Student: A phenylalanine sits on a loop at the binding site of our target, a putative zinc ribbon domain-containing protein from Bacillota. Facing it is a helical minibinder of 91 residues.

The target's sequence is MKICQSCGMGIEQDEQKGTNVDATLSEEYCIFCFKDGAFTNDLTIDQYVEIGLDYSPEYQAAGTEEEKTRIKVQARTYLATLKRWK

The starting binder's sequence is MRRRRRERRIEEEIKIIFFQAALFTAAAAARYGSGGLSKDEAKKYKKLIKDQLRENRRLIEALIKELPEETQRRIRRLFDTFERKVRALLQ

Tutor: That phenylalanine is the target's Phe32. The structures here are computed models, so every effect on binding is a prediction too. Each mutant carries a swap in the binder and is compared with the best design so far.

Student: The binder's Phe24, in helix 1, rests against the target's Met9 and Phe32. What is expected with leucine in its place?

Tutor: Binding is likely comparable to the starting design, which we keep. Leucine reaches the same residues, so an aromatic ring seems unnecessary.

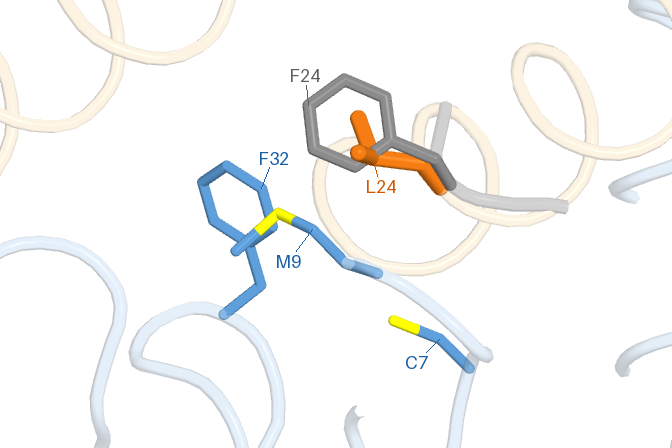
Leucine (orange) in place of Phe24 (gray), with the target's Cys7, Met9 and Phe32 in blue. The close-ups each come from a single predicted structure, whose polar contacts are dashed; only those that persist from model to model count as bonds in the text.

Student: Ala29, also in helix 1, touches the target's Tyr55. Does threonine in its place compromise recognition?

Tutor: Yes, in the prediction. Threonine meets the target's Ile51 and hydrogen-bonds to Tyr55, but the binder's Ser34 and Tyr45 lose hydrogen bonds to the target's backbone. The extra bulk may shift how the binder sits.

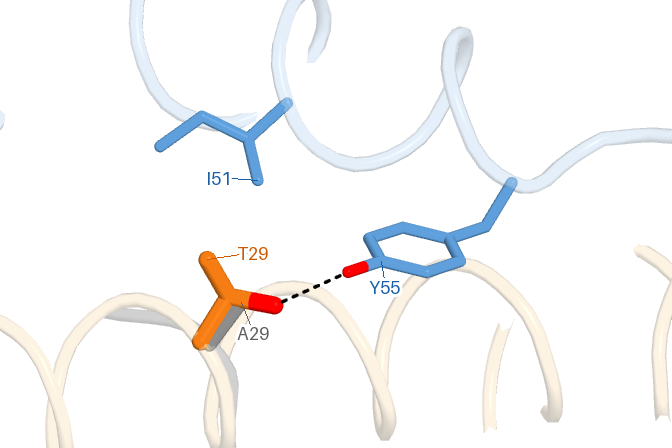
Threonine in place of Ala29, with the target's Ile51 and Tyr55.

Student: Arg31 in helix 1 lies against the target's Phe32 and Thr40, near the like charge of Lys35. How does glycine in its place affect the favourability of binding?

Tutor: It is predicted to fall sharply. Glycine makes no steady contact. Losing arginine's long packing surface, and perhaps loosening the helix, seems to outweigh any relief from repulsion.

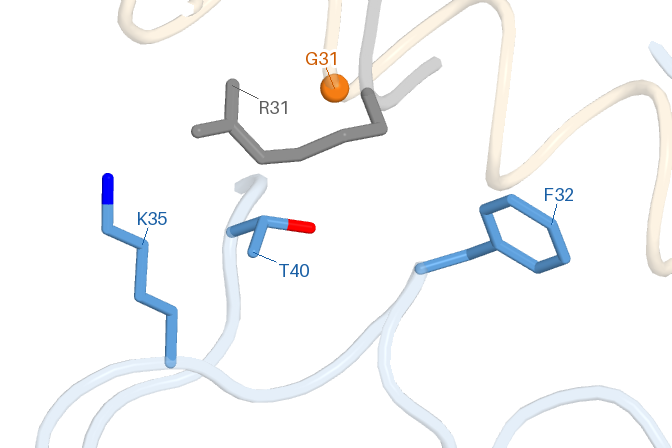
Glycine in place of Arg31, with the target's Phe32, Lys35 and Thr40.

Student: Tyr45 in helix 2 contacts the target's Ile31 and Phe32 and hydrogen-bonds to Ile31's backbone. What should we expect from asparagine in its place?

Tutor: Binding is likely much impaired. Asparagine keeps only the Phe32 contact, and is probably too short and polar to cover this hydrophobic loop.

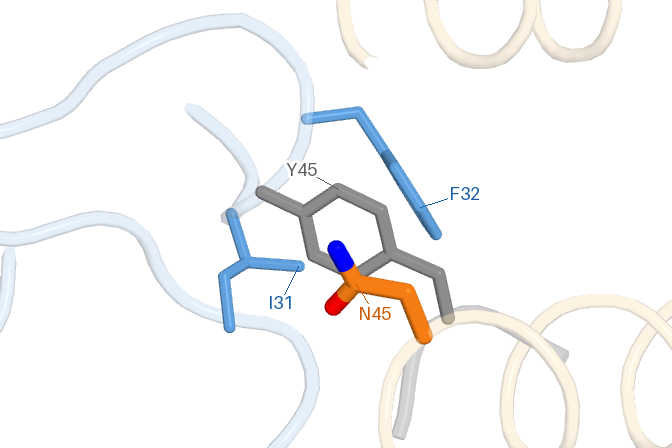
Asparagine in place of Tyr45, with the target's Ile31 and Phe32.

Student: The binder's Leu78, in helix 3, leans on the target's Pro57. Does isoleucine in its place compromise recognition?

Tutor: No, predicted recognition improves, and this becomes the best design so far. Isoleucine also leans on Pro57, so the contacts don't explain the gain. Its shape may simply fit better.

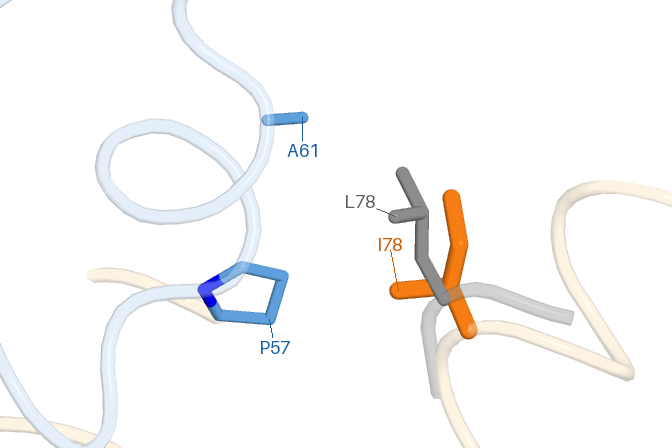
Isoleucine in place of Leu78, with the target's Pro57 and Ala61.

Student: The binder's Leu48, in helix 2, touches the target's Glu15, Gln16 and Phe32. How does valine in its place affect the energetics?

Tutor: Computed favourability is about unchanged, so leucine stays. Valine trades Gln16 for the target's Met9 and keeps the others, suggesting that a slightly smaller hydrophobic group suffices.

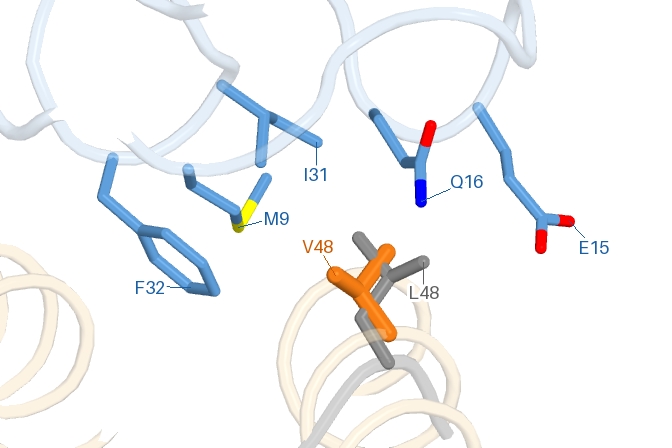
Valine in place of Leu48, with the target's Met9, Glu15, Gln16, Ile31 and Phe32.

Student: Ala29 now just grazes the target's Ile51 and Tyr55. What is the forecast for tyrosine in its place?

Tutor: Binding is likely impaired. The ring settles against Ile51, while the binder's Leu48 loses the target's Gln16. As with threonine, there may be little room beyond a methyl group.

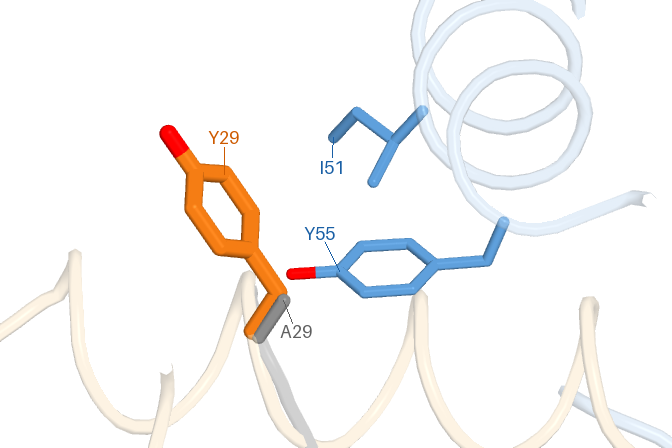
Tyrosine in place of Ala29, with the target's Ile51 and Tyr55.

Student: The binder's Lys15, in helix 1, lies along the target's Glu58 and forms a salt bridge with it. Is recognition compromised by tyrosine in its place?

Tutor: Yes, severely, according to the model. Tyrosine still touches Glu58 but cannot form the salt bridge, so the charge probably matters.

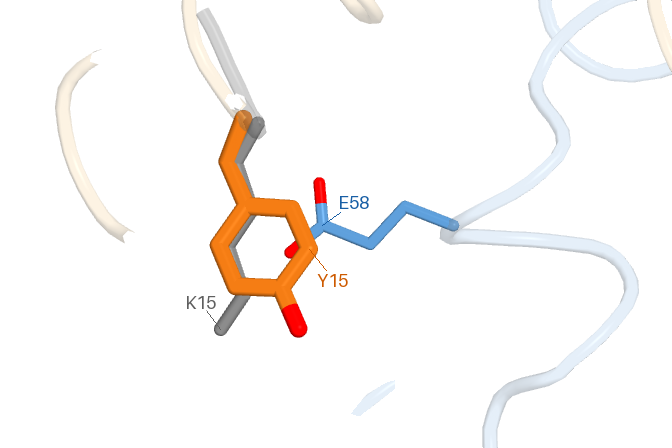
Tyrosine in place of Lys15, with the target's Glu58.

Student: Ala22 in helix 1 sits against the target's Tyr55 and Ser56. What does glutamate in its place do to favourability?

Tutor: It is predicted to hold steady, so we keep alanine. Glutamate hydrogen-bonds to Ser56 but gives up Tyr55, and those changes may cancel.

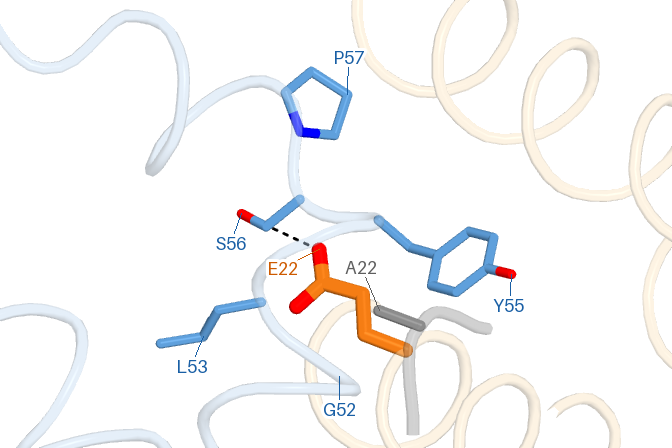
Glutamate in place of Ala22, with the target's Gly52, Leu53, Tyr55, Ser56 and Pro57.

Student: And what is expected with tyrosine in place of that same Ala22?

Tutor: Binding is likely improved, making this the best design so far. The ring spans the target's Tyr55, Ser56 and Pro57, while the binder's Phe19 gains the target's Leu53 and Ile71. Some neighbouring contacts go, but broader packing probably more than compensates.

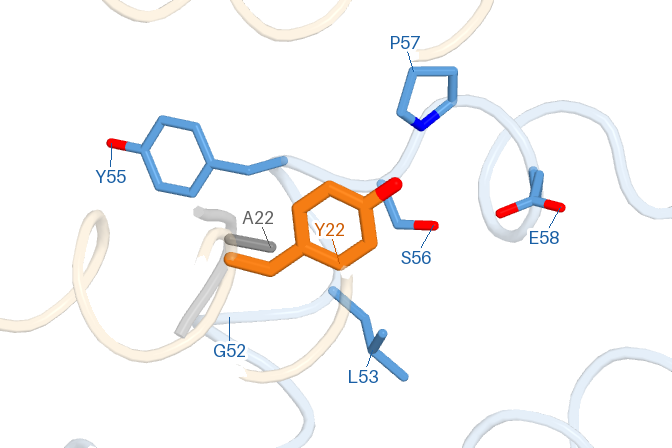
Tyrosine in place of Ala22, with the target's Gly52, Leu53 and Tyr55 through Glu58.

Student: Ala28 in helix 1 touches the target's Phe32. Does glycine in its place compromise recognition?

Tutor: No, modelled recognition is about the same, and alanine stays. Glycine only brushes Phe32, so the methyl group apparently contributes little.

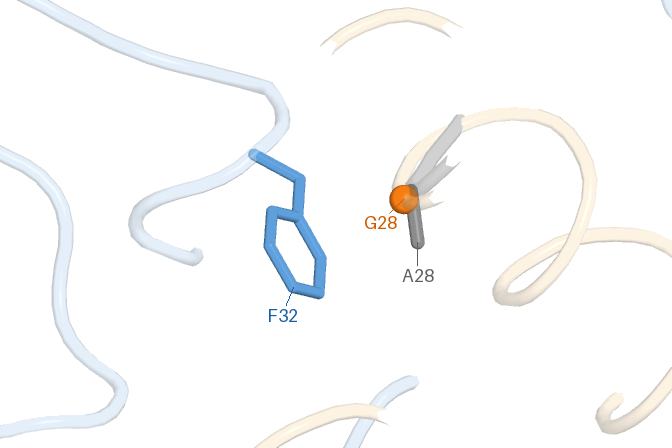
Glycine in place of Ala28, with the target's Phe32.

Student: Phe24 now meets the target's Cys7, Met9 and Phe32. How favourable is binding with threonine in its place?

Tutor: About as favourable in the prediction, so phenylalanine remains. Threonine reaches the same residues. Together with leucine, it suggests that size matters little here.

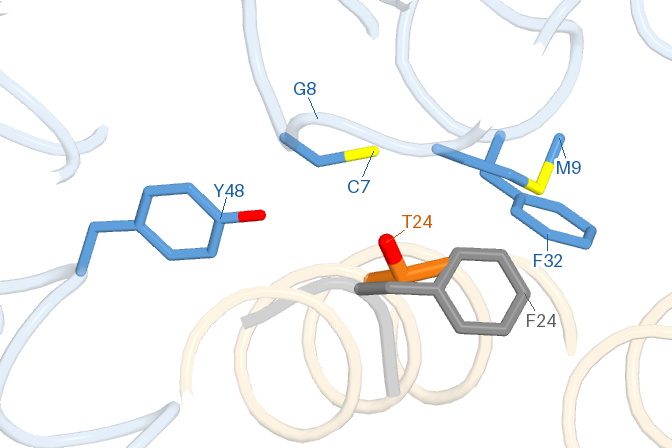
Threonine in place of Phe24, with the target's Cys7, Gly8, Met9, Phe32 and Tyr48.

Student: The binder's Ile78 now contacts the target's Pro57 and Glu58. What is the expected outcome with leucine back in its place?

Tutor: Binding is likely impaired, so isoleucine stays. Leucine holds Pro57 but loses Glu58. This agrees with the earlier comparison, and suggests that branching near the backbone suits this spot.

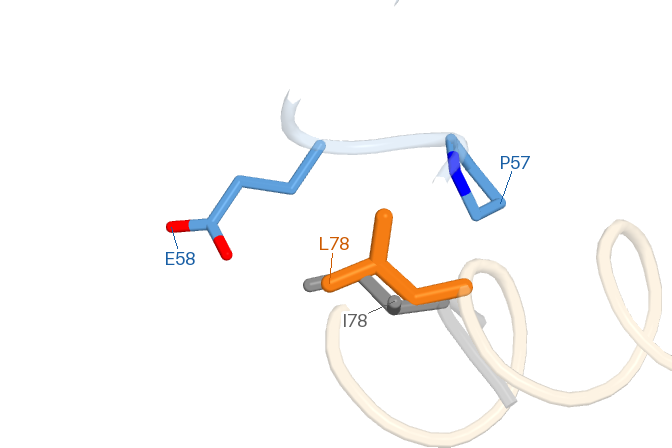
Leucine in place of Ile78, with the target's Pro57 and Glu58.

Student: Leu89 in helix 3 hardly reaches the target's Tyr55. Does recognition suffer with valine in its place?

Tutor: No, it is predicted to be unaffected, and we keep leucine. Valine is just as marginal a contact, so the position is probably too peripheral to matter much.

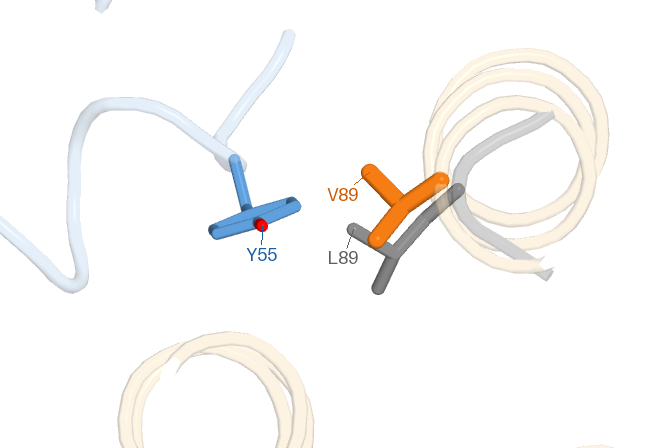
Valine in place of Leu89, with the target's Tyr55.

Student: Ile16 in helix 1 rests on the target's Tyr78. How does phenylalanine in its place affect favourability?

Tutor: Computed favourability drops steeply. Phenylalanine finds no lasting contact, and the binder's Phe19 loses the target's Leu53. The rigid ring may fit poorly and disturb the helix's seating.

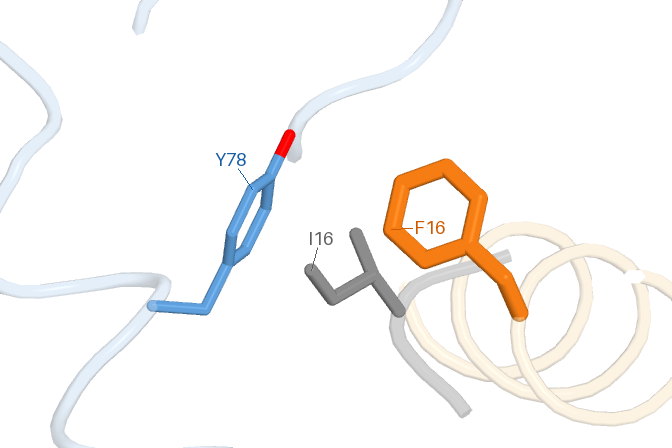
Phenylalanine in place of Ile16, with the target's Tyr78.

Student: The binder's Tyr22 covers the target's Tyr55, Ser56 and Pro57. What should we expect from isoleucine in its place?

Tutor: Binding is likely far weaker. Isoleucine touches the target's Gly52, Tyr55 and Ser56 but misses Pro57, and the binder's Phe19 loses the target's Leu53 and Ile71. Hydrophobicity without the ring's reach seems insufficient.

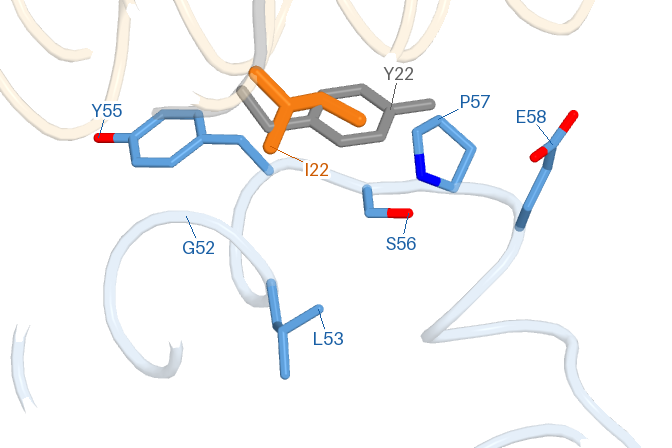
Isoleucine in place of Tyr22, with the target's Gly52, Leu53 and Tyr55 through Glu58.

Student: The binder's Leu48 now lies against the target's Glu15 and Phe32. Does alanine in its place compromise recognition?

Tutor: Yes, that is the prediction. Alanine keeps Phe32 but loses Glu15. Valine retains both, so the position probably needs at least that much bulk.

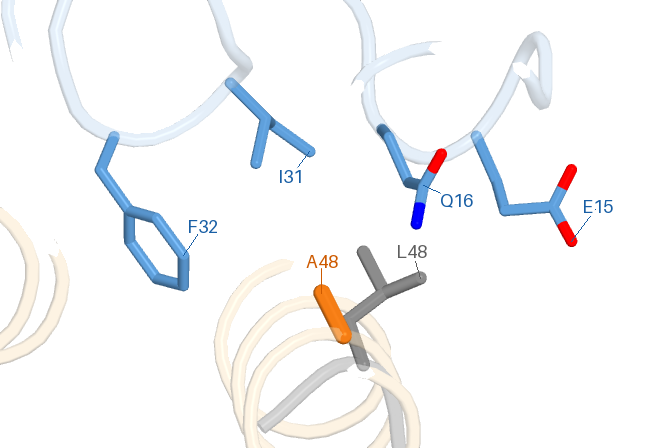
Alanine in place of Leu48, with the target's Glu15, Gln16, Ile31 and Phe32.

Student: Returning to the binder's Ile16, against the target's Tyr78, what does arginine in its place do to the energetics?

Tutor: Modelled favourability is about unchanged, so isoleucine stays. Arginine only skims Tyr78, suggesting that this contact is dispensable. Unlike phenylalanine, a flexible, charged chain may simply turn toward water.

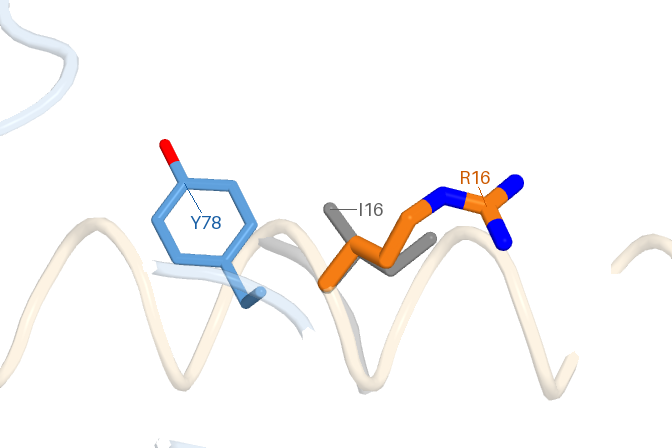
Arginine in place of Ile16, with the target's Tyr78.

Student: What is expected with aspartate in place of the binder's Tyr22, which spans the target's Tyr55, Ser56 and Pro57?

Tutor: Binding is likely greatly impaired. Aspartate touches only the target's Gly52 and Ser56, and the binder's Phe19 again loses the target's Leu53 and Ile71. A short, charged group probably cannot replace the ring's packing.

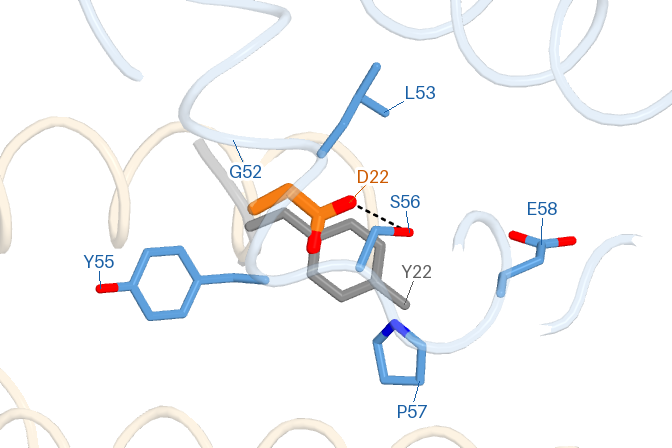
Aspartate in place of Tyr22, with the target's Gly52, Leu53 and Tyr55 through Glu58.

Student: Which design is best overall?

Tutor: The one with tyrosine in place of Ala22 and isoleucine in place of Leu78. It is predicted to bind better than the starting design, with a confidently modelled interface.

Its sequence is MRRRRRERRIEEEIKIIFFQAYLFTAAAAARYGSGGLSKDEAKKYKKLIKDQLRENRRLIEALIKELPEETQRRIRRIFDTFERKVRALLQ

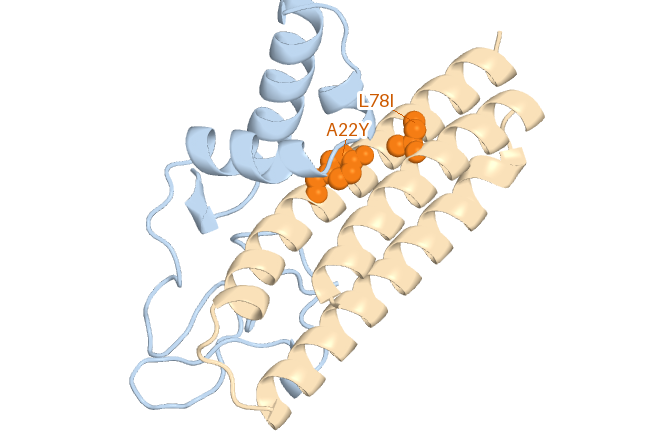
The final complex, with the target pale blue, the binder pale orange and the changed side chains as orange spheres.

Student: So what does this target want from a binder?

Tutor: The predictions favor covering the target's Tyr55 to Pro57 stretch with tyrosine at binder position 22, flanked by isoleucine at 78. Around the target's Phe32, they favor the binder's long Arg31, its aromatic Tyr45 and a hydrophobic residue at least as large as valine at 48. They also favor lysine at binder position 15, near the target's Glu58, although that salt bridge is not evident in the final model. The binder's Phe19 and Leu23 pack around the target's Tyr78, but no swap tests them.

Binder positions 24, 28 and 89 tolerate the smaller residues tried. The predictions argue against enlarging Ala29, putting phenylalanine at 16, replacing Tyr22 with isoleucine or aspartate, and trimming the side chains at 31, 45 or 48 until they lose their hold on the target.